# Reworking a nanobody against the phosphocarrier protein HPr

The target is the phosphocarrier protein HPr. Every structure and effect described here was worked out by computer from predicted interfaces, and none was measured in an experiment.

Target, HPr: MKSFDYVIKDPVGMHARPAAVLAKLVKESMTDVIITANGKSVDASQLMLVMGMGIKMGTKINVTIEGAKEEEAEEKLKEFFESRL

Starting design, a nanobody numbered sequentially along its chain: QVKLEESGGGLVQAGGSLRLSCAASGSVHLILRIGWFRQAPGKEREFVADINSFTGRIYYADSVKGRFTIYRDNYKNTVYLQMNSLKPEDTAVYYCNARLVRTGEEYWGQGTQVTVSS

The predicted pose of the binder on its target:
């Protein structure tokens, strides 16, 4: 299992465009990825669930990653958040 | 702060069936995966099956694949292990296990004995 925290820097927060990119990245990773934010935990591959979390600028999230390629997935997910959110 | 309570163990003849139950309570919304391990006397504890609470992905150990079925009832916060075509080598104490999101903290039940006679 891999786990990391991130504080959202994008002024719009987790809007539809980055949420869709995230969902696709998670599906392609072949790992289970769970986002926890604002007292909720959801499957990060599910665009509509992620959109419903109320993630805004300054929200601290957790990303939990589990699977055979979890180390590779963690690296790509950190890069995604740092570059897009 | 998860509590796990197993039930459904017992004595059964080879070829028989049993259904184990694991009731989860406490911070159940934080459970990443929940499932079963087993330990026979003098052997290491081994993975049997689990289910991811968020994705629904199921994993089975090769030794039980096709014979055991894991499923859950989210309303009751209960995970079941249906064990069919039981063999003497399935004899063990079966433990429920849960792992939490974020921390990876693990919780274990007290175990339930399954004995398969020849």
């Amino acid at each position: 299992m891999k786990s990391f925290d991130y504080v959202i820097k994008d002024p719009v927060g987790m809007h539809a465009r980055p949420a869709a990119v995230l969902a696709k990245l998670v599906k392609e990773s072949m790992t289970d990825v769970i986002i926890t934010a604002n007292g909720k935990s959801v499957d990060a591959s599910q665009l509509m669930l992620v959109m419903g979390m109320g993630i805004k600028m300054g929200t601290k999230i957790n990303v939990t990653i589990e699977g055979a390629k979890e180390e590779e997935a963690e690296e790509k997910l950190k890069e995604f958040f740092e570059s897009r959110l | 702060q998860v509590k796990l309570e197993e039930s459904g163990g017992g004595l059964v003849q080879a070829g028989g069936s049993l259904r184990l139950s694991c009731a989860a309570s406490g911070s159940v919304h934080l459970i990443l995966r929940i499932g079963w391990f087993r330990q026979a006397p003098g052997k290491e504890r081994e993975f049997v099956a689990d289910i991811n609470s968020f994705t629904g992905r199921i994993y089975y150990a090769d030794s039980v694949k096709g014979r055991f079925t894991i499923y859950r009832d989210n309303y009751k916060n209960t995970v079941y292990l249906q064990m069919n075509s039981l063999k003497p080598e399935d004899t063990a104490v079966y433990y429920c296990n849960a792992r939490l999101v974020r921390t990876g903290e693990e919780y274990w039940g007290q175990g339930t004995q399954v004995t398969v006679s020849s």

## Step 1: L32F/T103S

The first template was the starting design itself. L32F fell in CDR1 and T103S in CDR3. Together they were predicted to be damaging, so the template stayed as it was.

In the template, the binder's L32 lightly touched target residues M1, I34, T64 and E66. F32 pressed more firmly against the same four. Position 103 brushed target M1 both before and after the edit. The contacts therefore don't explain the loss: the larger aromatic side chain gained contact, yet the design as a whole fared worse.

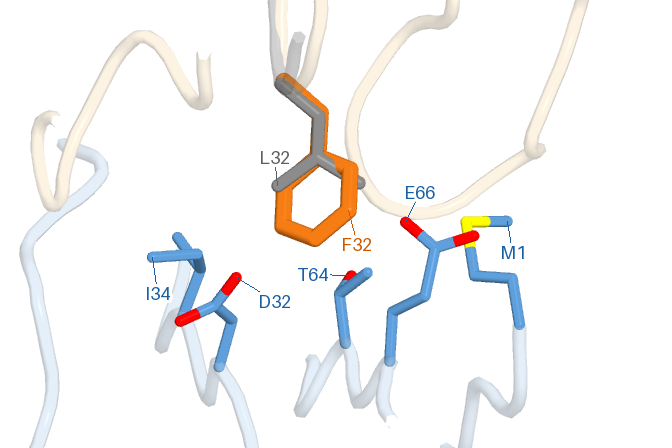
L32F in close-up, with the old side chain in gray, the new one in orange and target residues M1, D32, I34, T64 and E66 in blue. Dashes in these pictures mark polar contacts in a single prediction; only those that persist from model to model count as bonds in the text.

## Step 2: R57W/R102D

This step paired R57W in CDR2 with R102D in CDR3. The calculation strongly disfavored the pair, and neither edit was kept.

Binder R57 had packed against target D32 and formed a salt bridge with it. R102 had used its backbone to hydrogen-bond with target S3 and T64, while packing on T36 and N62. The model could not place the edited design with confidence, so its new contacts are unknown. One likely factor is charge: tryptophan is neutral and cannot replace arginine's salt bridge to D32. The two edits were not separated, so R102D may have done as much harm or more.

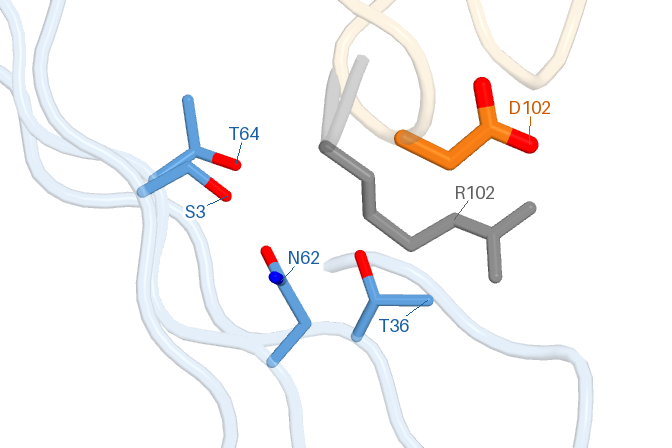
R102D laid onto the earlier design's pose, near target residues S3, T36, N62 and T64.

## Step 3: F54L/Y59D

Both edits, F54L and Y59D, lay in CDR2. By the model, the result was far less likely to bind, and the template did not change.

F54 had packed on target I34 and S41, with its ring against a partly greasy patch. Y59 had only grazed target D32. No reliable placement emerged for the variant. Leucine is still hydrophobic but is smaller than phenylalanine and has no aromatic ring, so it may have covered that patch less well. This remains an inference, because Y59D changed at the same time and could share the blame.

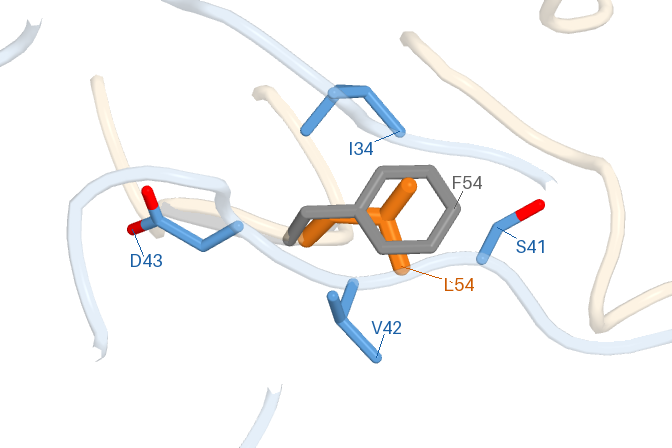
F54L in close-up, beside target residues I34, S41, V42 and D43.

## Step 4: L32E/R102V/G104P

Three edits came together here: L32E in CDR1, with R102V and G104P in CDR3. The set was predicted to be severely damaging and was dropped.

L32 had made light contact with target M1, I34, T64 and E66. R102 held S3 and T64 through its backbone and packed on T36 and N62, while G104 just reached M1. The variant's own contacts could not be read, since its predicted position was unreliable. L32E would have brought a negative charge close to the target's negative E66, which probably counted against it. How much each edit contributed cannot be told.

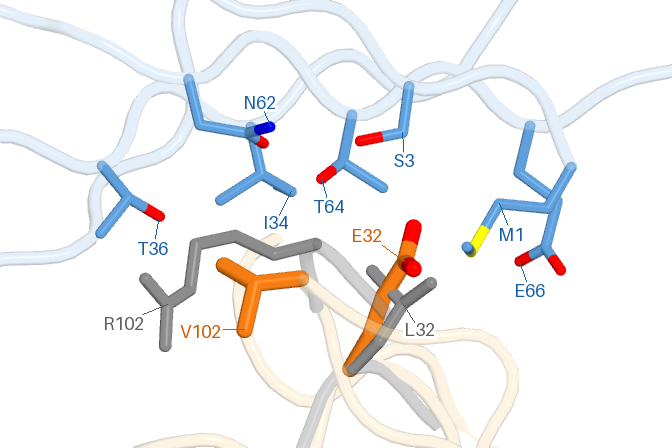
R102V and L32E laid onto the earlier design's pose, with target residues M1, S3, I34, T36, N62, T64 and E66.

## Step 5: R57H/R99K

R57H in CDR2 was joined by R99K in CDR3. The pair was favored by the calculation, and both edits were carried into a new template.

H57 kept hold of target D32, with a hydrogen bond and packing in place of arginine's salt bridge and packing. At position 99 the change was larger. R99 had made only slight contact with target M1 and E66, whereas K99 packed on M1 and formed a salt bridge with E66. Elsewhere, Y59 gained a hydrogen bond to D32 and V101 packed on T64, while R33 lost its packing on E66. The new pairing of a positive lysine with a negative glutamate may have helped, but the step did not test the two edits apart.

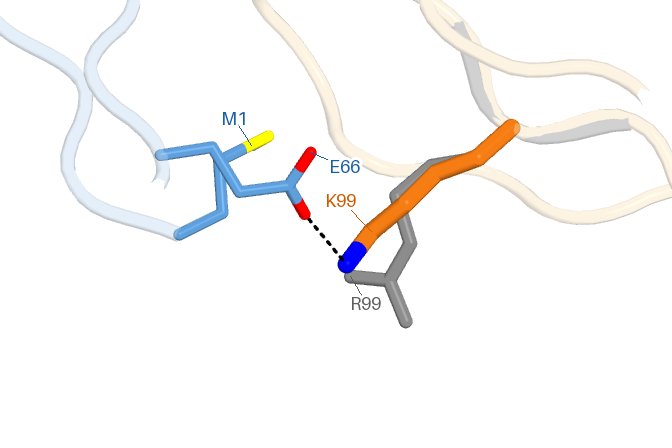
R99K in close-up, facing target residues M1 and E66.

## Step 6: L32W/N52G/H57N

L32W changed CDR1, while N52G and H57N changed CDR2. The trio was much less likely to bind, by the model, and the template from step 5 remained.

L32 had touched target M1, I34, T64 and E66 lightly. N52 and H57 had each hydrogen-bonded to target D32, and H57 also packed on it. No trustworthy arrangement was found for the edited design. Tryptophan is far bulkier than leucine and may have been too large for the space near those four residues. That reading agrees with the poor showing of L32F, although here two other edits were in play.

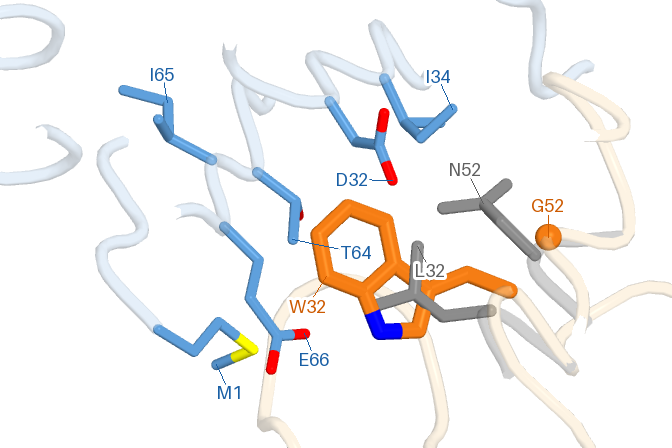
L32W and N52G in close-up, with target residues M1, D32, I34, T64, I65 and E66.

## Step 7: N52G

This was a single edit in CDR2, N52G. It was predicted to be advantageous, and G52 joined the template.

The contact changes were mixed. N52 had hydrogen-bonded to target D32, while G52 only skimmed it. R33 lost its salt bridge with E66, Y59 its hydrogen bond to D32, and T55 its packing on D43. In return, L32 now packed on M1, T64 and E66. That firmer hydrophobic contact may be part of the answer, but the contacts do not fully account for the gain. Because N52G did well alone, the failure of step 6 more likely came from L32W, H57N or the two combined.

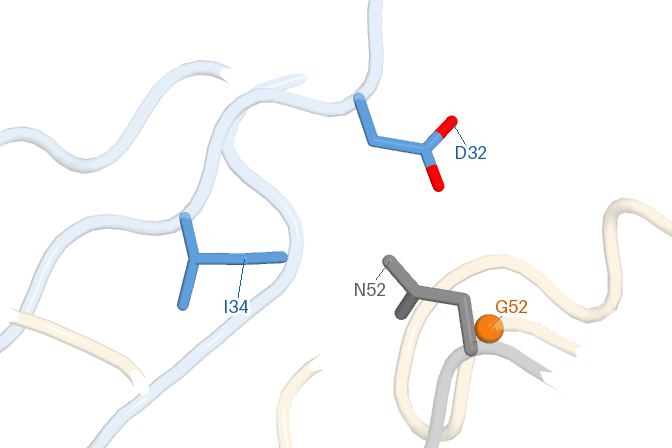
N52G in close-up, near target residues D32 and I34.

## Step 8: F54Y/K99E/L100P

F54Y lay in CDR2, and K99E and L100P in CDR3. The calculation disfavored the combination heavily, so none of the three was kept.

By this point F54 packed on target I34, S41 and V42. K99 formed its salt bridge with E66, and L100 lightly touched M1. The prediction gave no dependable pose for the variant. K99E reversed the charge opposite E66, replacing an attraction with a likely repulsion. F54Y, which adds a polar hydroxyl to the ring, and L100P may also have contributed.

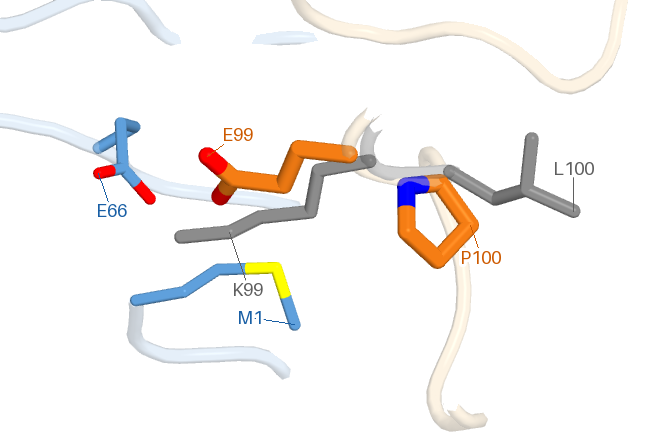
K99E and L100P laid onto the earlier design's pose, by target residues M1 and E66.

## Step 9: R102P

R102P, in CDR3, was tried alone. It was predicted to be highly damaging, and R102 stayed in the template.

This time the variant's contacts could be read. R102 had made backbone hydrogen bonds to target S3 and T64 and packed on N62. P102 still packed on N62 but had lost both backbone bonds. L32 also gave up its packing on M1 and T64, while V101 gained packing on T64. The lost backbone bonds are the most direct explanation, since proline changes the backbone itself as well as the side chain.

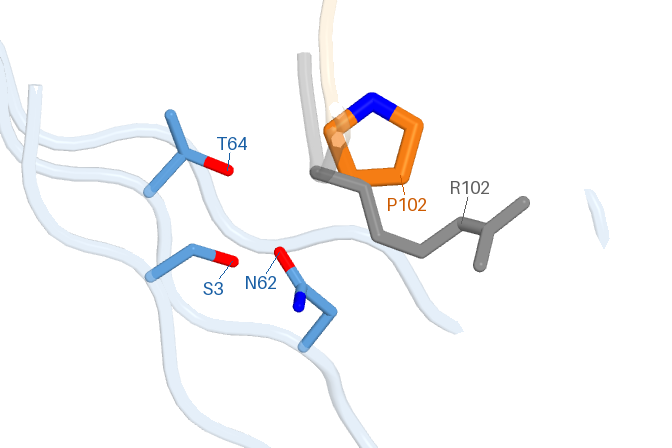
R102P in close-up, with target residues S3, N62 and T64.

## Step 10: R102S/T103Y

Two neighbors in CDR3 changed together, R102S and T103Y. By the model, this version was far less likely to bind, and the template held.

R102 was again the residue with backbone bonds to target S3 and T64 and packing on N62, while T103 barely met M1. The variant did not settle into a pose that could be trusted. Serine is much smaller than arginine and uncharged, so it may have offered too little to pack on N62. The far larger tyrosine at 103 is an equally open suspect.

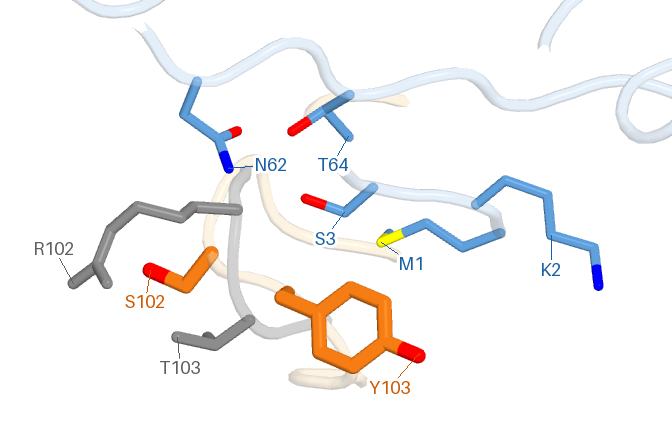
R102S and T103Y in close-up, around target residues M1, K2, S3, N62 and T64.

## Step 11: H57R/V101I/E105R

H57R in CDR2 was combined with V101I and E105R in CDR3. The set was predicted to be tolerated, with almost no change in either direction, and the template was left alone.

H57 had hydrogen-bonded to target D32. R57 formed a salt bridge with D32 and packed on both D32 and M30. I101 packed on target I34 just as V101 had, and position 105 had no steady target contact with either side chain. The near-tie is plausible because the two contacting edits preserved the kind of chemistry at their positions: polar contact with D32 and hydrophobic contact with I34.

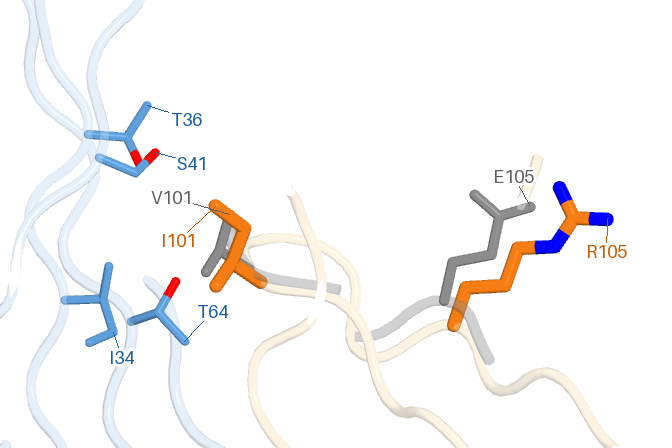
V101I and E105R in close-up, near target residues I34, T36, S41 and T64.

## Step 12: H57R/V101I

The same H57R and V101I were tried without the change at 105. Again the calculation saw little difference from the template, which was not replaced.

R57 packed on target D32, formed a salt bridge with it and used its side chain to hydrogen-bond with the backbone of T31. I101 kept V101's packing on I34. Leaving out E105R made no clear difference, which fits a residue that made no steady contact with the target.

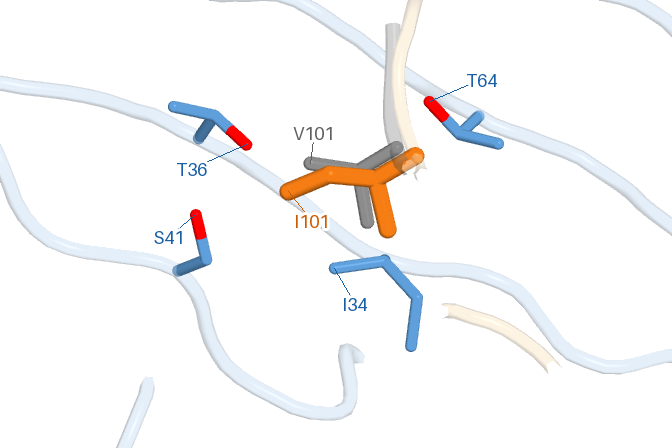
V101I in close-up, with target residues I34, T36, S41 and T64.

## Step 13: G52N/I58T/R102P

G52N and I58T altered CDR2, and R102P altered CDR3. The combination was predicted to be severely damaging and was not carried forward.

G52 only skimmed target D32, and I58 had no steady target contact. R102 supplied the backbone bonds to S3 and T64 and packed on N62. The variant's pose was too uncertain to interpret. R102P had been just as harmful alone on this same template, so it could account for the result without help from the other two, whose effects stay hidden.

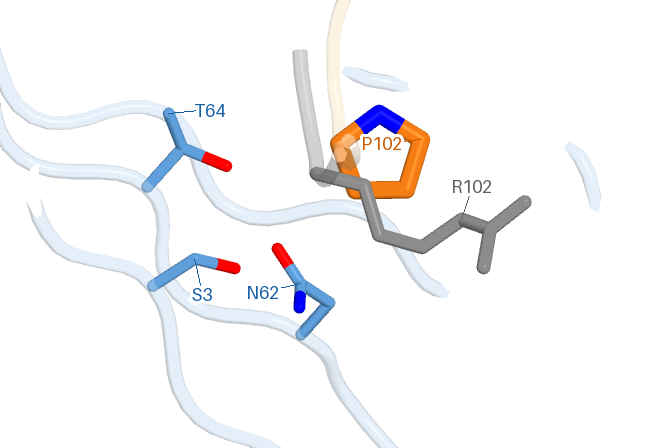
R102P in close-up, beside target residues S3, N62 and T64.

## Step 14: R33Y/F54E/V101S

One edit fell in each binding loop: R33Y in CDR1, F54E in CDR2 and V101S in CDR3. Together they were strongly disfavored by the calculation, and the template stood.

In the template, R33 formed a salt bridge with target D32, F54 packed on I34, S41 and V42, and V101 packed on I34. The edited design had no pose firm enough to examine. Two hydrophobic side chains facing I34 became a charged one and a small polar one, which probably weakened that greasy contact. Losing the positive charge at 33 may have added to the damage.

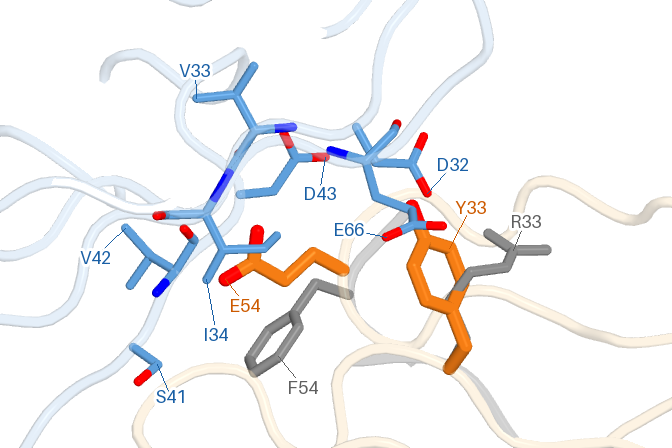
R33Y and F54E laid onto the earlier design's pose, with target residues D32, V33, I34, S41, V42, D43 and E66.

## Step 15: F54Q/T55S/L100Q

F54Q and T55S sat side by side in CDR2, with L100Q in CDR3. By the model, the trio was much less likely to bind, and all three were discarded.

F54 had packed on target I34, S41 and V42. T55 had hydrogen-bonded to D32 and packed on it, and L100 had touched M1 lightly. Where the variant would sit could not be predicted reliably. Glutamine is polar and lacks the aromatic ring, so it was probably a poor stand-in for phenylalanine against I34 and V42. The share owed to T55S or L100Q is unknown.

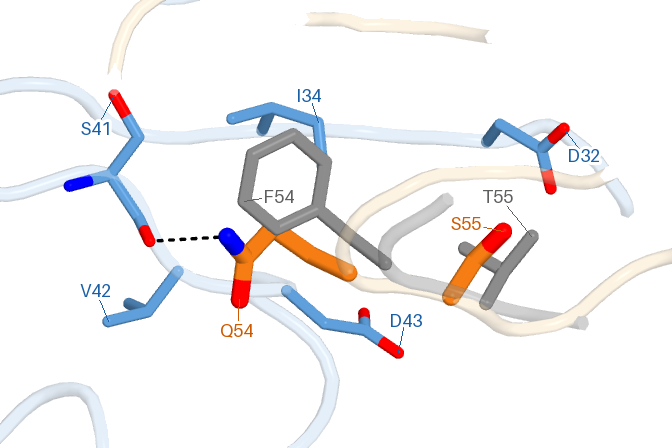
F54Q and T55S in close-up, by target residues D32, I34, S41, V42 and D43.

## Step 16: H57R/Y59D/V101I

H57R and V101I returned, now with Y59D, also in CDR2. The trio was predicted to be advantageous, and all three edits entered the template.

R57 formed a salt bridge with target D32, and its side chain hydrogen-bonded to the backbone of E66. I101 packed on I34, as V101 had. R33 gained packing on E66, and T55 gained packing on D43. Position 59 had no steady target contact before or after. Since H57R and V101I had made little difference without Y59D, the aspartate appears to matter in this setting, but its own contacts don't show how.

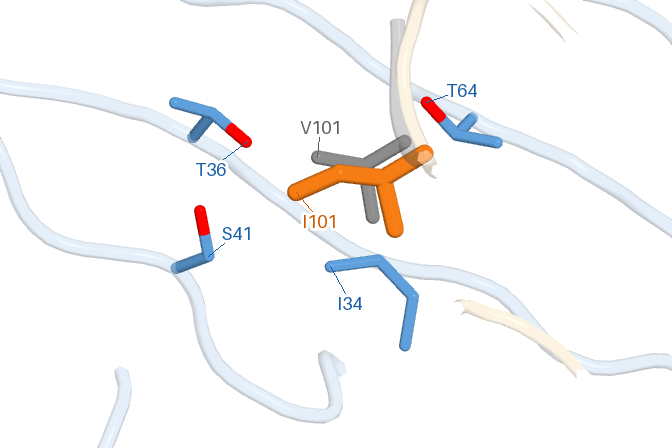
V101I in close-up, near target residues I34, T36, S41 and T64.

## The final design

The template left by step 16 was the best design overall, and it was predicted to be far more likely to bind than the starting design. It differs from the start by N52G, Y59D, R99K and V101I. Position 57 went from arginine to histidine and back.

Final design: QVKLEESGGGLVQAGGSLRLSCAASGSVHLILRIGWFRQAPGKEREFVADIGSFTGRIDYADSVKGRFTIYRDNYKNTVYLQMNSLKPEDTAVYYCNAKLIRTGEEYWGQGTQVTVSS

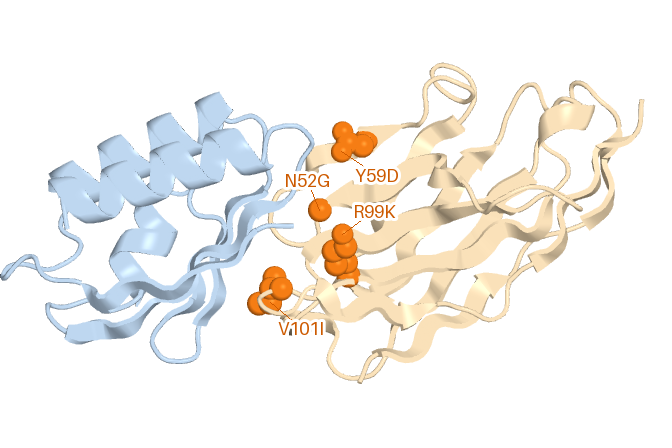
The whole final complex, with the target in pale blue, the binder in pale orange and the side chains that differ from the start as orange spheres.

## What this target wants from a binder

The predictions favor a binder that matches two features of HPr: its acidic residues D32 and E66, and the hydrophobic patch around I34 and V42.

For the acids, positive side chains suit binder positions 33, 57 and 99. In the final design, R33 and R57 pair with D32, and K99 pairs with E66. Histidine also served at 57, while tryptophan and asparagine there appeared only in failed combinations. An acid at 99 is best avoided. T55 adds polar contact with D32.

For the patch, F54 is the side chain to keep: leucine, tyrosine, glutamate and glutamine all appeared in designs that fared far worse, though never alone. Valine or isoleucine suits position 101. Leucine is the safest choice at 32, because phenylalanine, tryptophan and glutamate all came with losses, again in company.

R102 matters for its backbone bonds to S3 and T64. Proline there was clearly damaging by itself, and aspartate, valine and serine failed alongside other edits.

Finally, contacts alone are an incomplete guide. Glycine at 52 helped despite giving up a hydrogen bond, and aspartate at 59 seemed to help without touching the target steadily, although it had also been part of a failed pair on an earlier template.